Nanobody swaps against a mycobacterial TPR protein

A glutamate on a helix, with a tyrosine one turn away and small hydrophobic side chains nearby, marks this site on a TPR repeat-containing protein from Mycobacterium. The binder is a 113-residue nanobody. Every structure here, and every gain or loss in affinity, is a computational estimate rather than a measurement.

Target sequence: MARGSEAVELSGDAADELRIVAAGARADLGQLEQALTVLSTPQLDPGRTGSTAARLFYAYAEILLALGRGDEALQWFLRSAAADIDGVTDAEDRVDELGAREQK

Starting nanobody: QVQLVESGGGLVQPGRSLRLSCAASGYTFRILTLAWYRQAPGKQRELVASINMFRDTDYADSVKGRFTISRDNGKNTVYLQMNSLKPEDTAVYYCNVYNSNYWGQGTQVTVSS

Folding the sequences together gives this model.
């Protein structure tokens, strides 16, 4: 997968895949607010579907949850599950886990 | 701060299996890319396998088909299942948050007859 300057010249999906990698790198360093900012672009559009959209929404949700923003995270896990027509994330499991917490 | 504790190393005969575990603590495990590295005496530390938050995996060519990395997000643990072990797999195995300075202490794997 290409890095750096090639992201600026790629299609929306390709650019978002690079953003996901960049956000992951920030998160691996413990820079959660910066990771969230990397993903906060106009491409973060809940109307999208497909594996790239599903992965984008999933990463965003997990970062929100790590920051303690659980209600927002649940919304984005739901959006990820809706976008995930090829089953490339475990977003449905995450929604169930967060929903089970609410039954208490 | 992330803390990583490896376990499961030992002395085994060629052809046998071991399962290494890495317990993580400190902050949210689920978003991390976790990796196993190994370092044999006199050699550079090399990447063995990695697994990201989506469970996409990558392997060194020397271990493909024999080693399997997996994660249990409920237990904050990453595993390395090592099958068909060979003497050249002898090394200290380290768990690491990929591209970070967060390393475990290492666990020795020795494969000899």
């Amino acid at each position: 997968m290409a890095r750096g300057s090639e992201a600026v010249e790629l299609s929306g999906d390709a650019a978002d895949e690079l953003r996901i990698v960049a956000a992951g790198a920030r998160a691996d360093l413990g820079q959660l607010e910066q990771a969230l900012t990397v993903l906060s672009t106009p491409q973060l559009d809940p109307g999208r579907t497909g594996s790239t959209a599903a992965r984008l929404f999933y990463a965003y949700a997990e970062i929100l949850l790590a920051l303690g923003r659980g209600d927002e995270a649940l919304q984005w896990f739901l959006r990820s599950a809706a976008a995930d027509i090829d089953g490339v994330t475990d977003a449905e499991d995450r929604v169930d886990e967060l929903g089970a917490r609410e039954q208490k | 701060q992330v803390q990583l504790v490896e376990s499961g190393g030992g002395l085994v005969q060629p052809g046998r299996s071991l399962r290494l575990s890495c317990a993580a603590s400190g902050y949210t495990f689920r978003i991390l890319t976790l990796a196993w590295y190994r370092q044999a005496p006199g050699k550079q530390r090399e990447l063995v396998a990695s697994i990201n938050m989506f469970r996409d995996t990558d392997y060194a060519d020397s271990v493909k088909g024999r080693f399997t990395i997996s994660r249990d997000n409920g237990k904050n643990t990453v595993y390395l299942q090592m099958n068909s072990l060979k003497p050249e797999d002898t090394a200290v195995y380290y768990c690491n948050v990929y591209n970070s300075n967060y390393w475990g202490q290492g666990t020795q794997v020795t494969v000899s007859s």

Numbering is sequential along each chain, not by an antibody scheme. At the outset, binder CDR1 lies against target A27, D28, E62, R94 and E97, CDR2 covers the area around target I20, R55 and Y58, and CDR3 reaches target D28. Each mutant is built on and compared with the current lead, initially the starting nanobody. Swaps are always in the binder.

1. Problem: What does F54H/D56L, in CDR2, do to predicted affinity? Solution: It is far lower, and no reliable pose emerges. In the current lead, F54 rests on target I20, R55, Y58 and T89, while D56 forms a salt bridge with target R55. Histidine is more polar than phenylalanine and leucine has no charge, so either swap could be responsible.

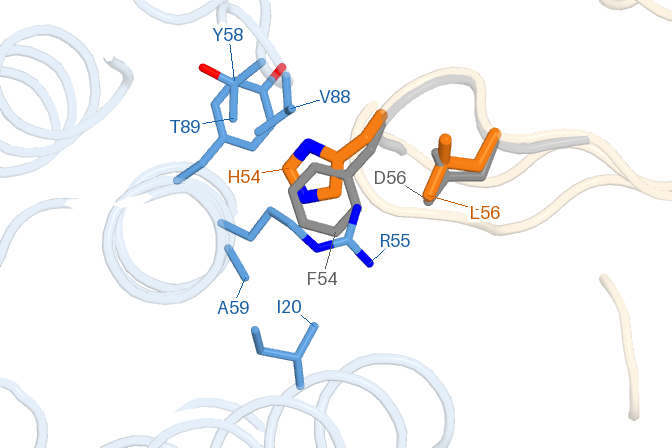
F54H/D56L overlaid on the earlier pose near target I20, R55 and Y58, with old side chains gray, new ones orange and target residues blue. Dashes in these pictures mark polar contacts in a single prediction; the text follows the consensus of the predictions, so the two can differ.

2. Problem: How does R30M/L32F, in CDR1, fare? Solution: The pair is predicted to be strongly deleterious, and the mutant cannot be placed with confidence. Methionine cannot keep the salt bridge from R30 to target E97, and phenylalanine adds bulk where binder L32 meets target D28. Their effects cannot be separated.

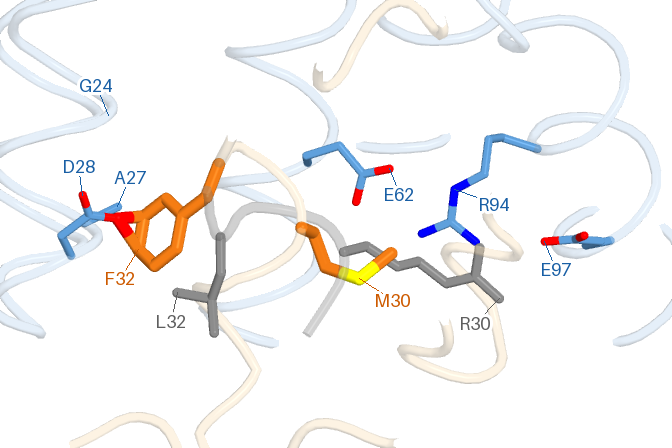
R30M/L32F near target D28, E62, R94 and E97.

3. Problem: What follows from Y27M/I31V, also in CDR1? Solution: Predicted affinity is higher, and this mutant becomes the current lead. Neither residue at binder position 27 makes a lasting target contact. V31 keeps the isoleucine's contacts with target A27 and E62 and adds target I63. The smaller side chain may nestle better between the helices, though Y27M could contribute indirectly.

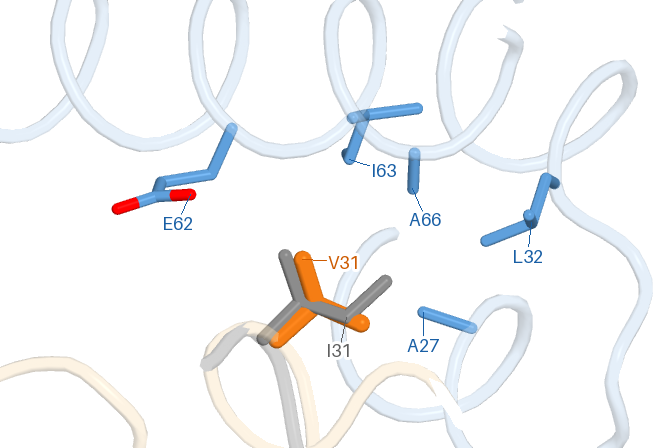
I31V beside target A27, E62 and I63.

4. Problem: What happens with the CDR2 charge reversal D56R? Solution: It is predicted to be severely damaging, with no dependable pose. The aspartate pairs with target R55, and arginine would replace that attraction with repulsion. As a lone swap, it suggests that the charge here matters.

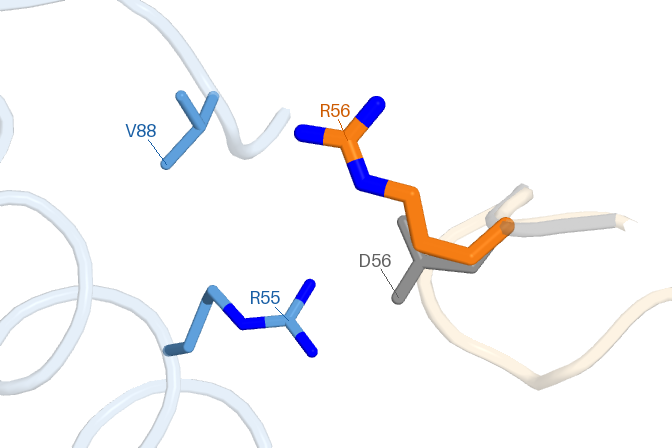
D56R overlaid on the earlier pose, near target R55 and V88.

5. Problem: How does R30K/Y98I, spanning CDR1 and CDR3, compare? Solution: Predicted affinity is much lower, and the binder's placement becomes uncertain. R30 lies against target E62 and R94 and pairs with target E97, whereas Y98 only grazes target D28. Lysine keeps the charge but lacks arginine's broad, flat guanidinium group. That makes R30K the likelier cause, without ruling out Y98I.

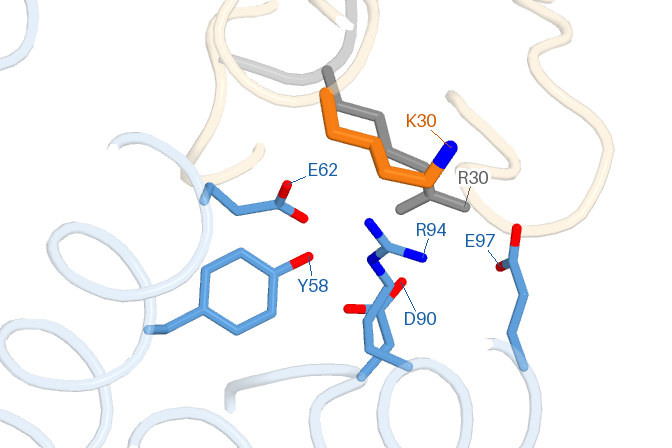
R30K among target E62, R94 and E97.

6. Problem: What is the effect of Y98L alone, in CDR3? Solution: The swap is predicted to be beneficial and joins the current lead. Leucine, like tyrosine, only brushes target D28, so the contacts do not explain the gain.

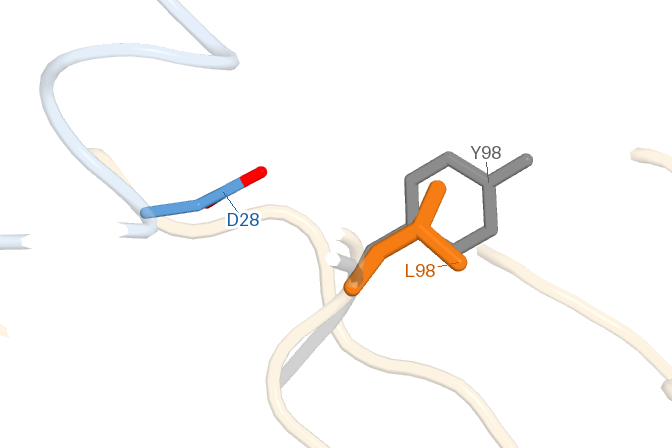
Y98L next to target D28.

7. Problem: What does R30D do in CDR1? Solution: Predicted affinity is lower. Aspartate forms a salt bridge with target R94, relieving the arginine's proximity to a like charge. However, it gives up the bridge to target E97 and sits close to the negative target E62. Binder M53 gains contact with that glutamate, but on balance this mixed-charge patch seems to prefer arginine.

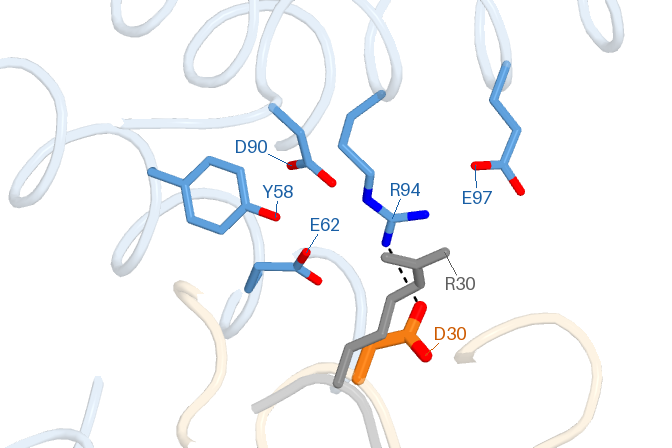
R30D among target E62, R94 and E97.

8. Problem: How does L32F/D56I, in CDR1 and CDR2, turn out? Solution: It is predicted to be highly deleterious. F32 loses the leucine's light contact with target A27 and D28, and I56 exchanges the salt bridge to target R55 for a faint touch on target I20. The pose shifts: binder F54 gains target A23 and G24, while binder T28 and R30 lose packing. The movement cannot be assigned to either swap alone.

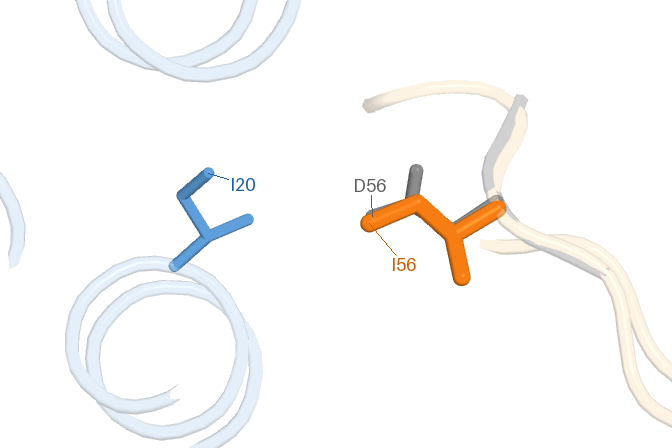
D56I near target I20, with the old binder overlaid on the new pose.

9. Problem: What comes of T28Y in CDR1 together with N101D in CDR3? Solution: Predicted affinity is far higher, and both swaps are carried forward. T28 rests only on target A66, whereas Y28 covers target L65 and A66 and hydrogen-bonds to target E62 and R94. Binder R30 also gains a hydrogen bond to target Y58. Binder position 101 stays off the target, so the tyrosine's greater reach is the plausible explanation, though it is not tested alone.

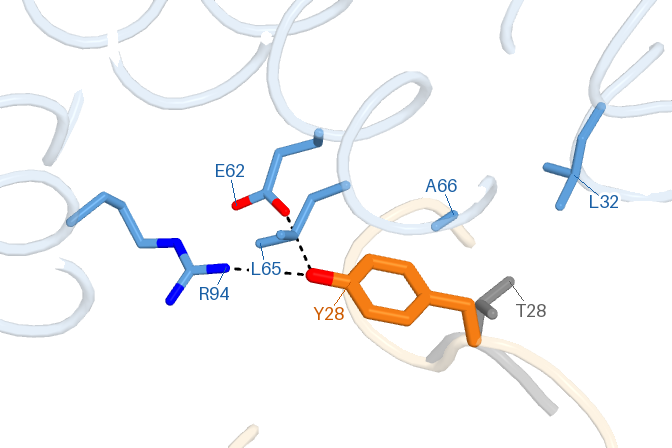
T28Y beside target E62, L65, A66 and R94.

10. Problem: How does V31L, in CDR1, change the prediction? Solution: The swap is predicted to be damaging. Leucine meets the same target residues, A27, E62 and I63, but its neighbors rearrange. Binder Y28 leaves target L65, and binder R30 loses its bonds to target Y58 and E62 while pairing with target E97. The extra bulk may disturb the loop's fit.

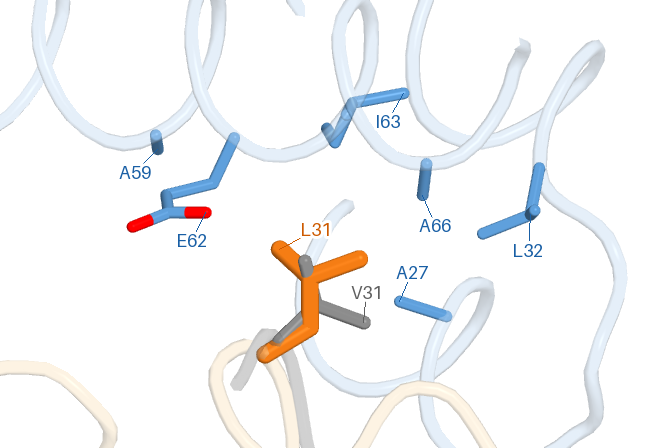
V31L beside target A27, E62 and I63.

11. Problem: What if Y28T/L98Y restores two starting residues? Solution: Predicted affinity is much lower. T28 scarcely reaches target A66 and lacks the tyrosine's hydrogen bonds and its contact with target L65. Binder position 98 skims target D28 either way. D101 remains but does not hold up the prediction, which supports a role for Y28, although undoing Y98L probably costs something too.

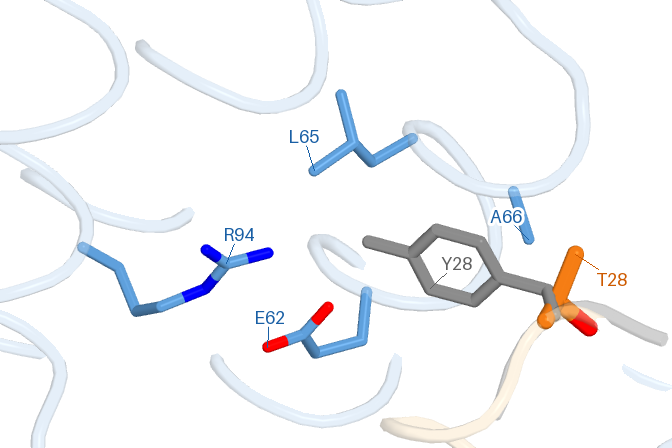
Y28T near target E62, L65, A66 and R94.

12. Problem: How does F54L/V97I, in CDR2 and CDR3, perform? Solution: The pair is predicted to be advantageous and gives a new current lead. L54 keeps the contacts with target I20, R55 and Y58, so a ring seems unnecessary, and I97 sits against target D28 as valine does. Binder T33 gains a hydrogen bond to target D28, while binder Y28 loses both of its hydrogen bonds and binder M53 leaves target Y58. These mixed changes do not clearly explain the gain.

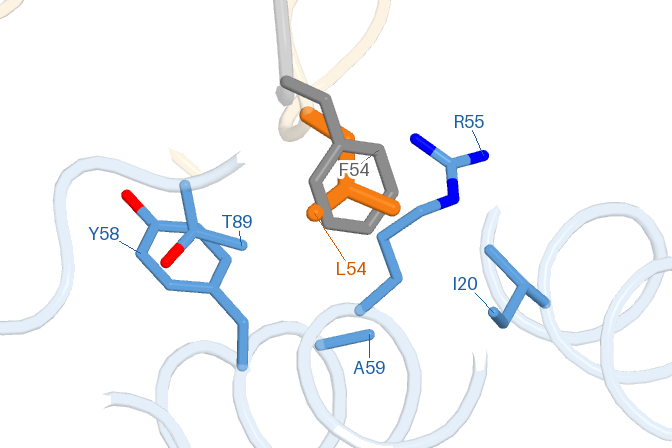
F54L against target I20, R55 and Y58.

13. Problem: What does removing a CDR1 side chain with R30G do? Solution: Predicted affinity is far lower. In the current lead, R30 hydrogen-bonds to target Y58, lies against target R94 and forms salt bridges with target E62 and D90. Glycine retains only a trace of contact with target E62. The pose shifts, and although binder Y28 regains its hydrogen bonds, binder I97 and N99 lose their hold on target D28. The arginine appears to position the whole binder.

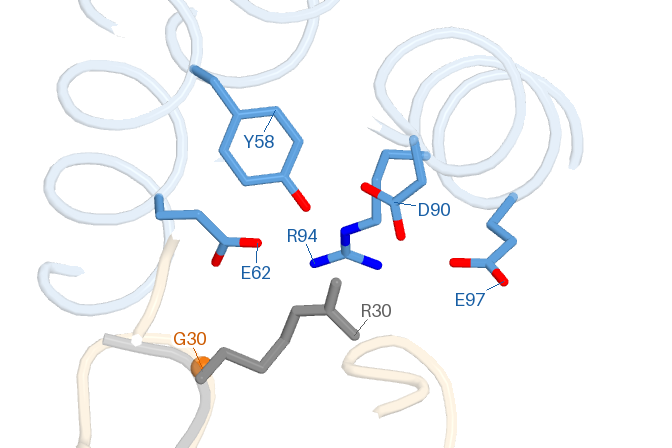
R30G among target Y58, E62, D90 and R94.

14. Problem: What is expected of L54P/D56E, in CDR2? Solution: It is predicted to be very damaging, and no trustworthy pose is found. Proline constrains the backbone and offers less surface than leucine to target I20, R55 and Y58. Glutamate keeps the charge facing target R55 but is longer. Either could upset the loop.

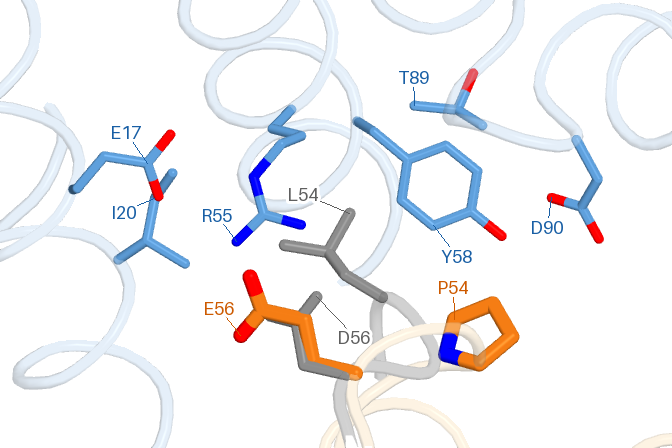
L54P/D56E overlaid on the earlier pose, near target I20, R55 and Y58.

15. Problem: How does S100G, in CDR3, fare? Solution: This swap is predicted to be deleterious. Serine lightly touches target D28 and L29, and glycine makes no stable contact. The neighboring binder N99 also loses its packing on target A25 and its hydrogen bond to target D28, perhaps because glycine loosens the loop.

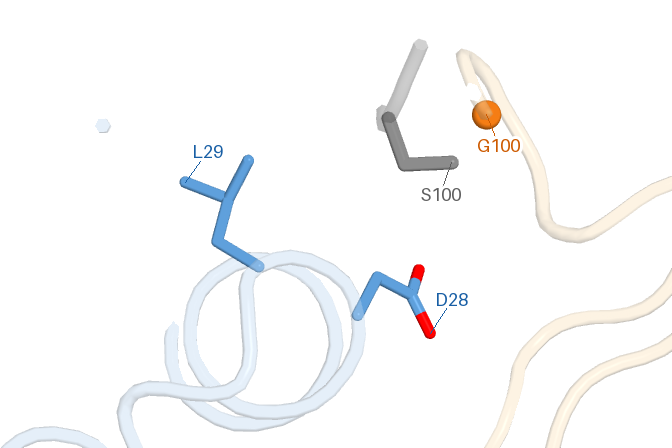
S100G near target D28 and L29.

16. Problem: What results from R30Y/I97V, in CDR1 and CDR3? Solution: Predicted affinity is sharply lower. Y30 still lies against target E62 and R94 but lacks the arginine's salt bridges and its hydrogen bond to target Y58. Binder Y28 also loses target L65. V97 keeps its contact with target D28, so the change at position 30 is the likelier cause.

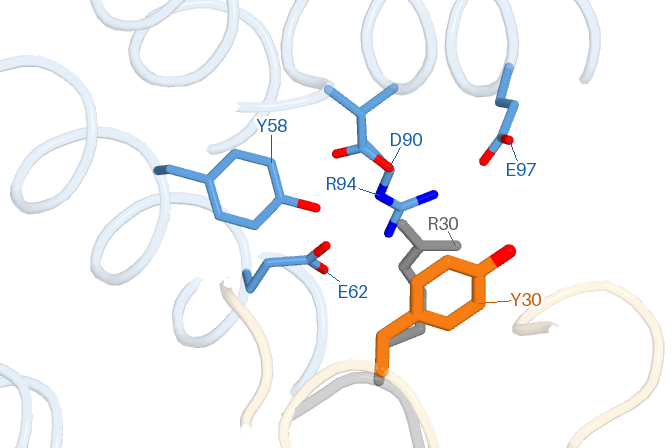
R30Y among target Y58, E62, D90 and R94.

17. Problem: How does R30K/N99E, in CDR1 and CDR3, compare? Solution: The pair is predicted to be strongly deleterious. K30 stays beside target E62 and the like-charged target R94, without the arginine's salt bridges or hydrogen bond. E99 touches target A25, D28 and L29, but forfeits the asparagine's hydrogen bond to target D28 and brings a negative charge near it. Both swaps plausibly contribute.

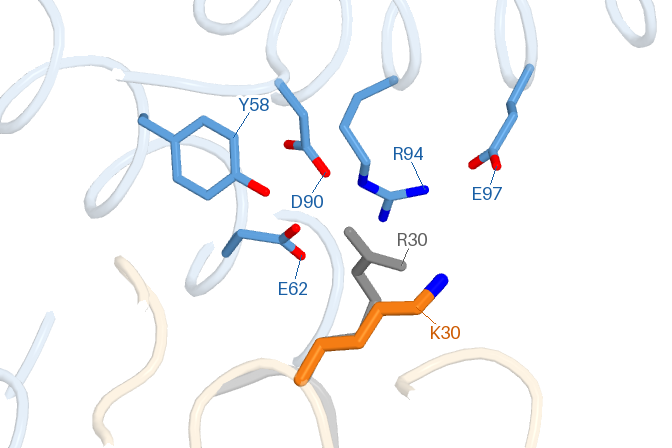
R30K among target Y58, E62, D90 and R94.

The best design overall is mutant 12, carrying Y27M/T28Y/I31V/F54L/V97I/Y98L/N101D. Its predicted affinity is far higher than the starting nanobody's, and its interface is modelled with confidence.

Final nanobody: QVQLVESGGGLVQPGRSLRLSCAASGMYFRVLTLAWYRQAPGKQRELVASINMLRDTDYADSVKGRFTISRDNGKNTVYLQMNSLKPEDTAVYYCNILNSDYWGQGTQVTVSS

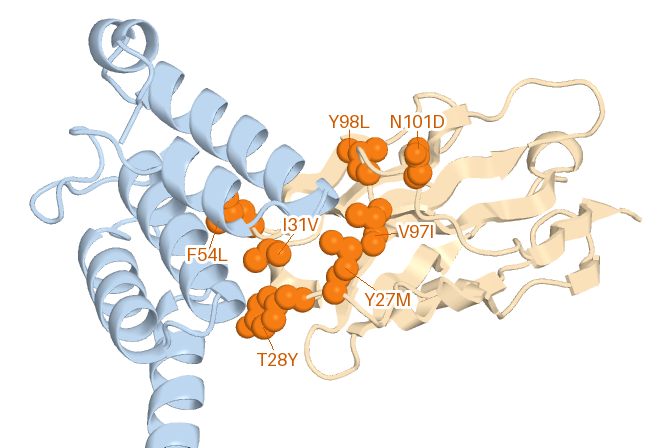
The final complex, with the target pale blue, the binder pale orange and side chains that differ from the start as orange spheres.

For this target, the predictions favor two charged anchors on the binder: R30, reaching target Y58, E62 and D90, and D56, paired with target R55. Around them they favor tyrosine at binder position 28 over target L65 and A66, a compact valine at 31 against target A27, E62 and I63, and a hydrophobic side chain such as leucine at 54 on target I20, R55 and Y58. Target D28 takes hydrogen bonds from binder T33 and N99 and packing from binder I97, with binder S100 apparently steadying the loop. Leucine is preferred to tyrosine at binder position 98, for reasons that remain unclear.

The predictions argue against replacing binder R30 or D56, enlarging V31 to leucine, or putting glycine at 100. Phenylalanine at binder position 32, histidine or proline at 54 and glutamate at 99 also look risky, though each appears only alongside a change to one of the anchors.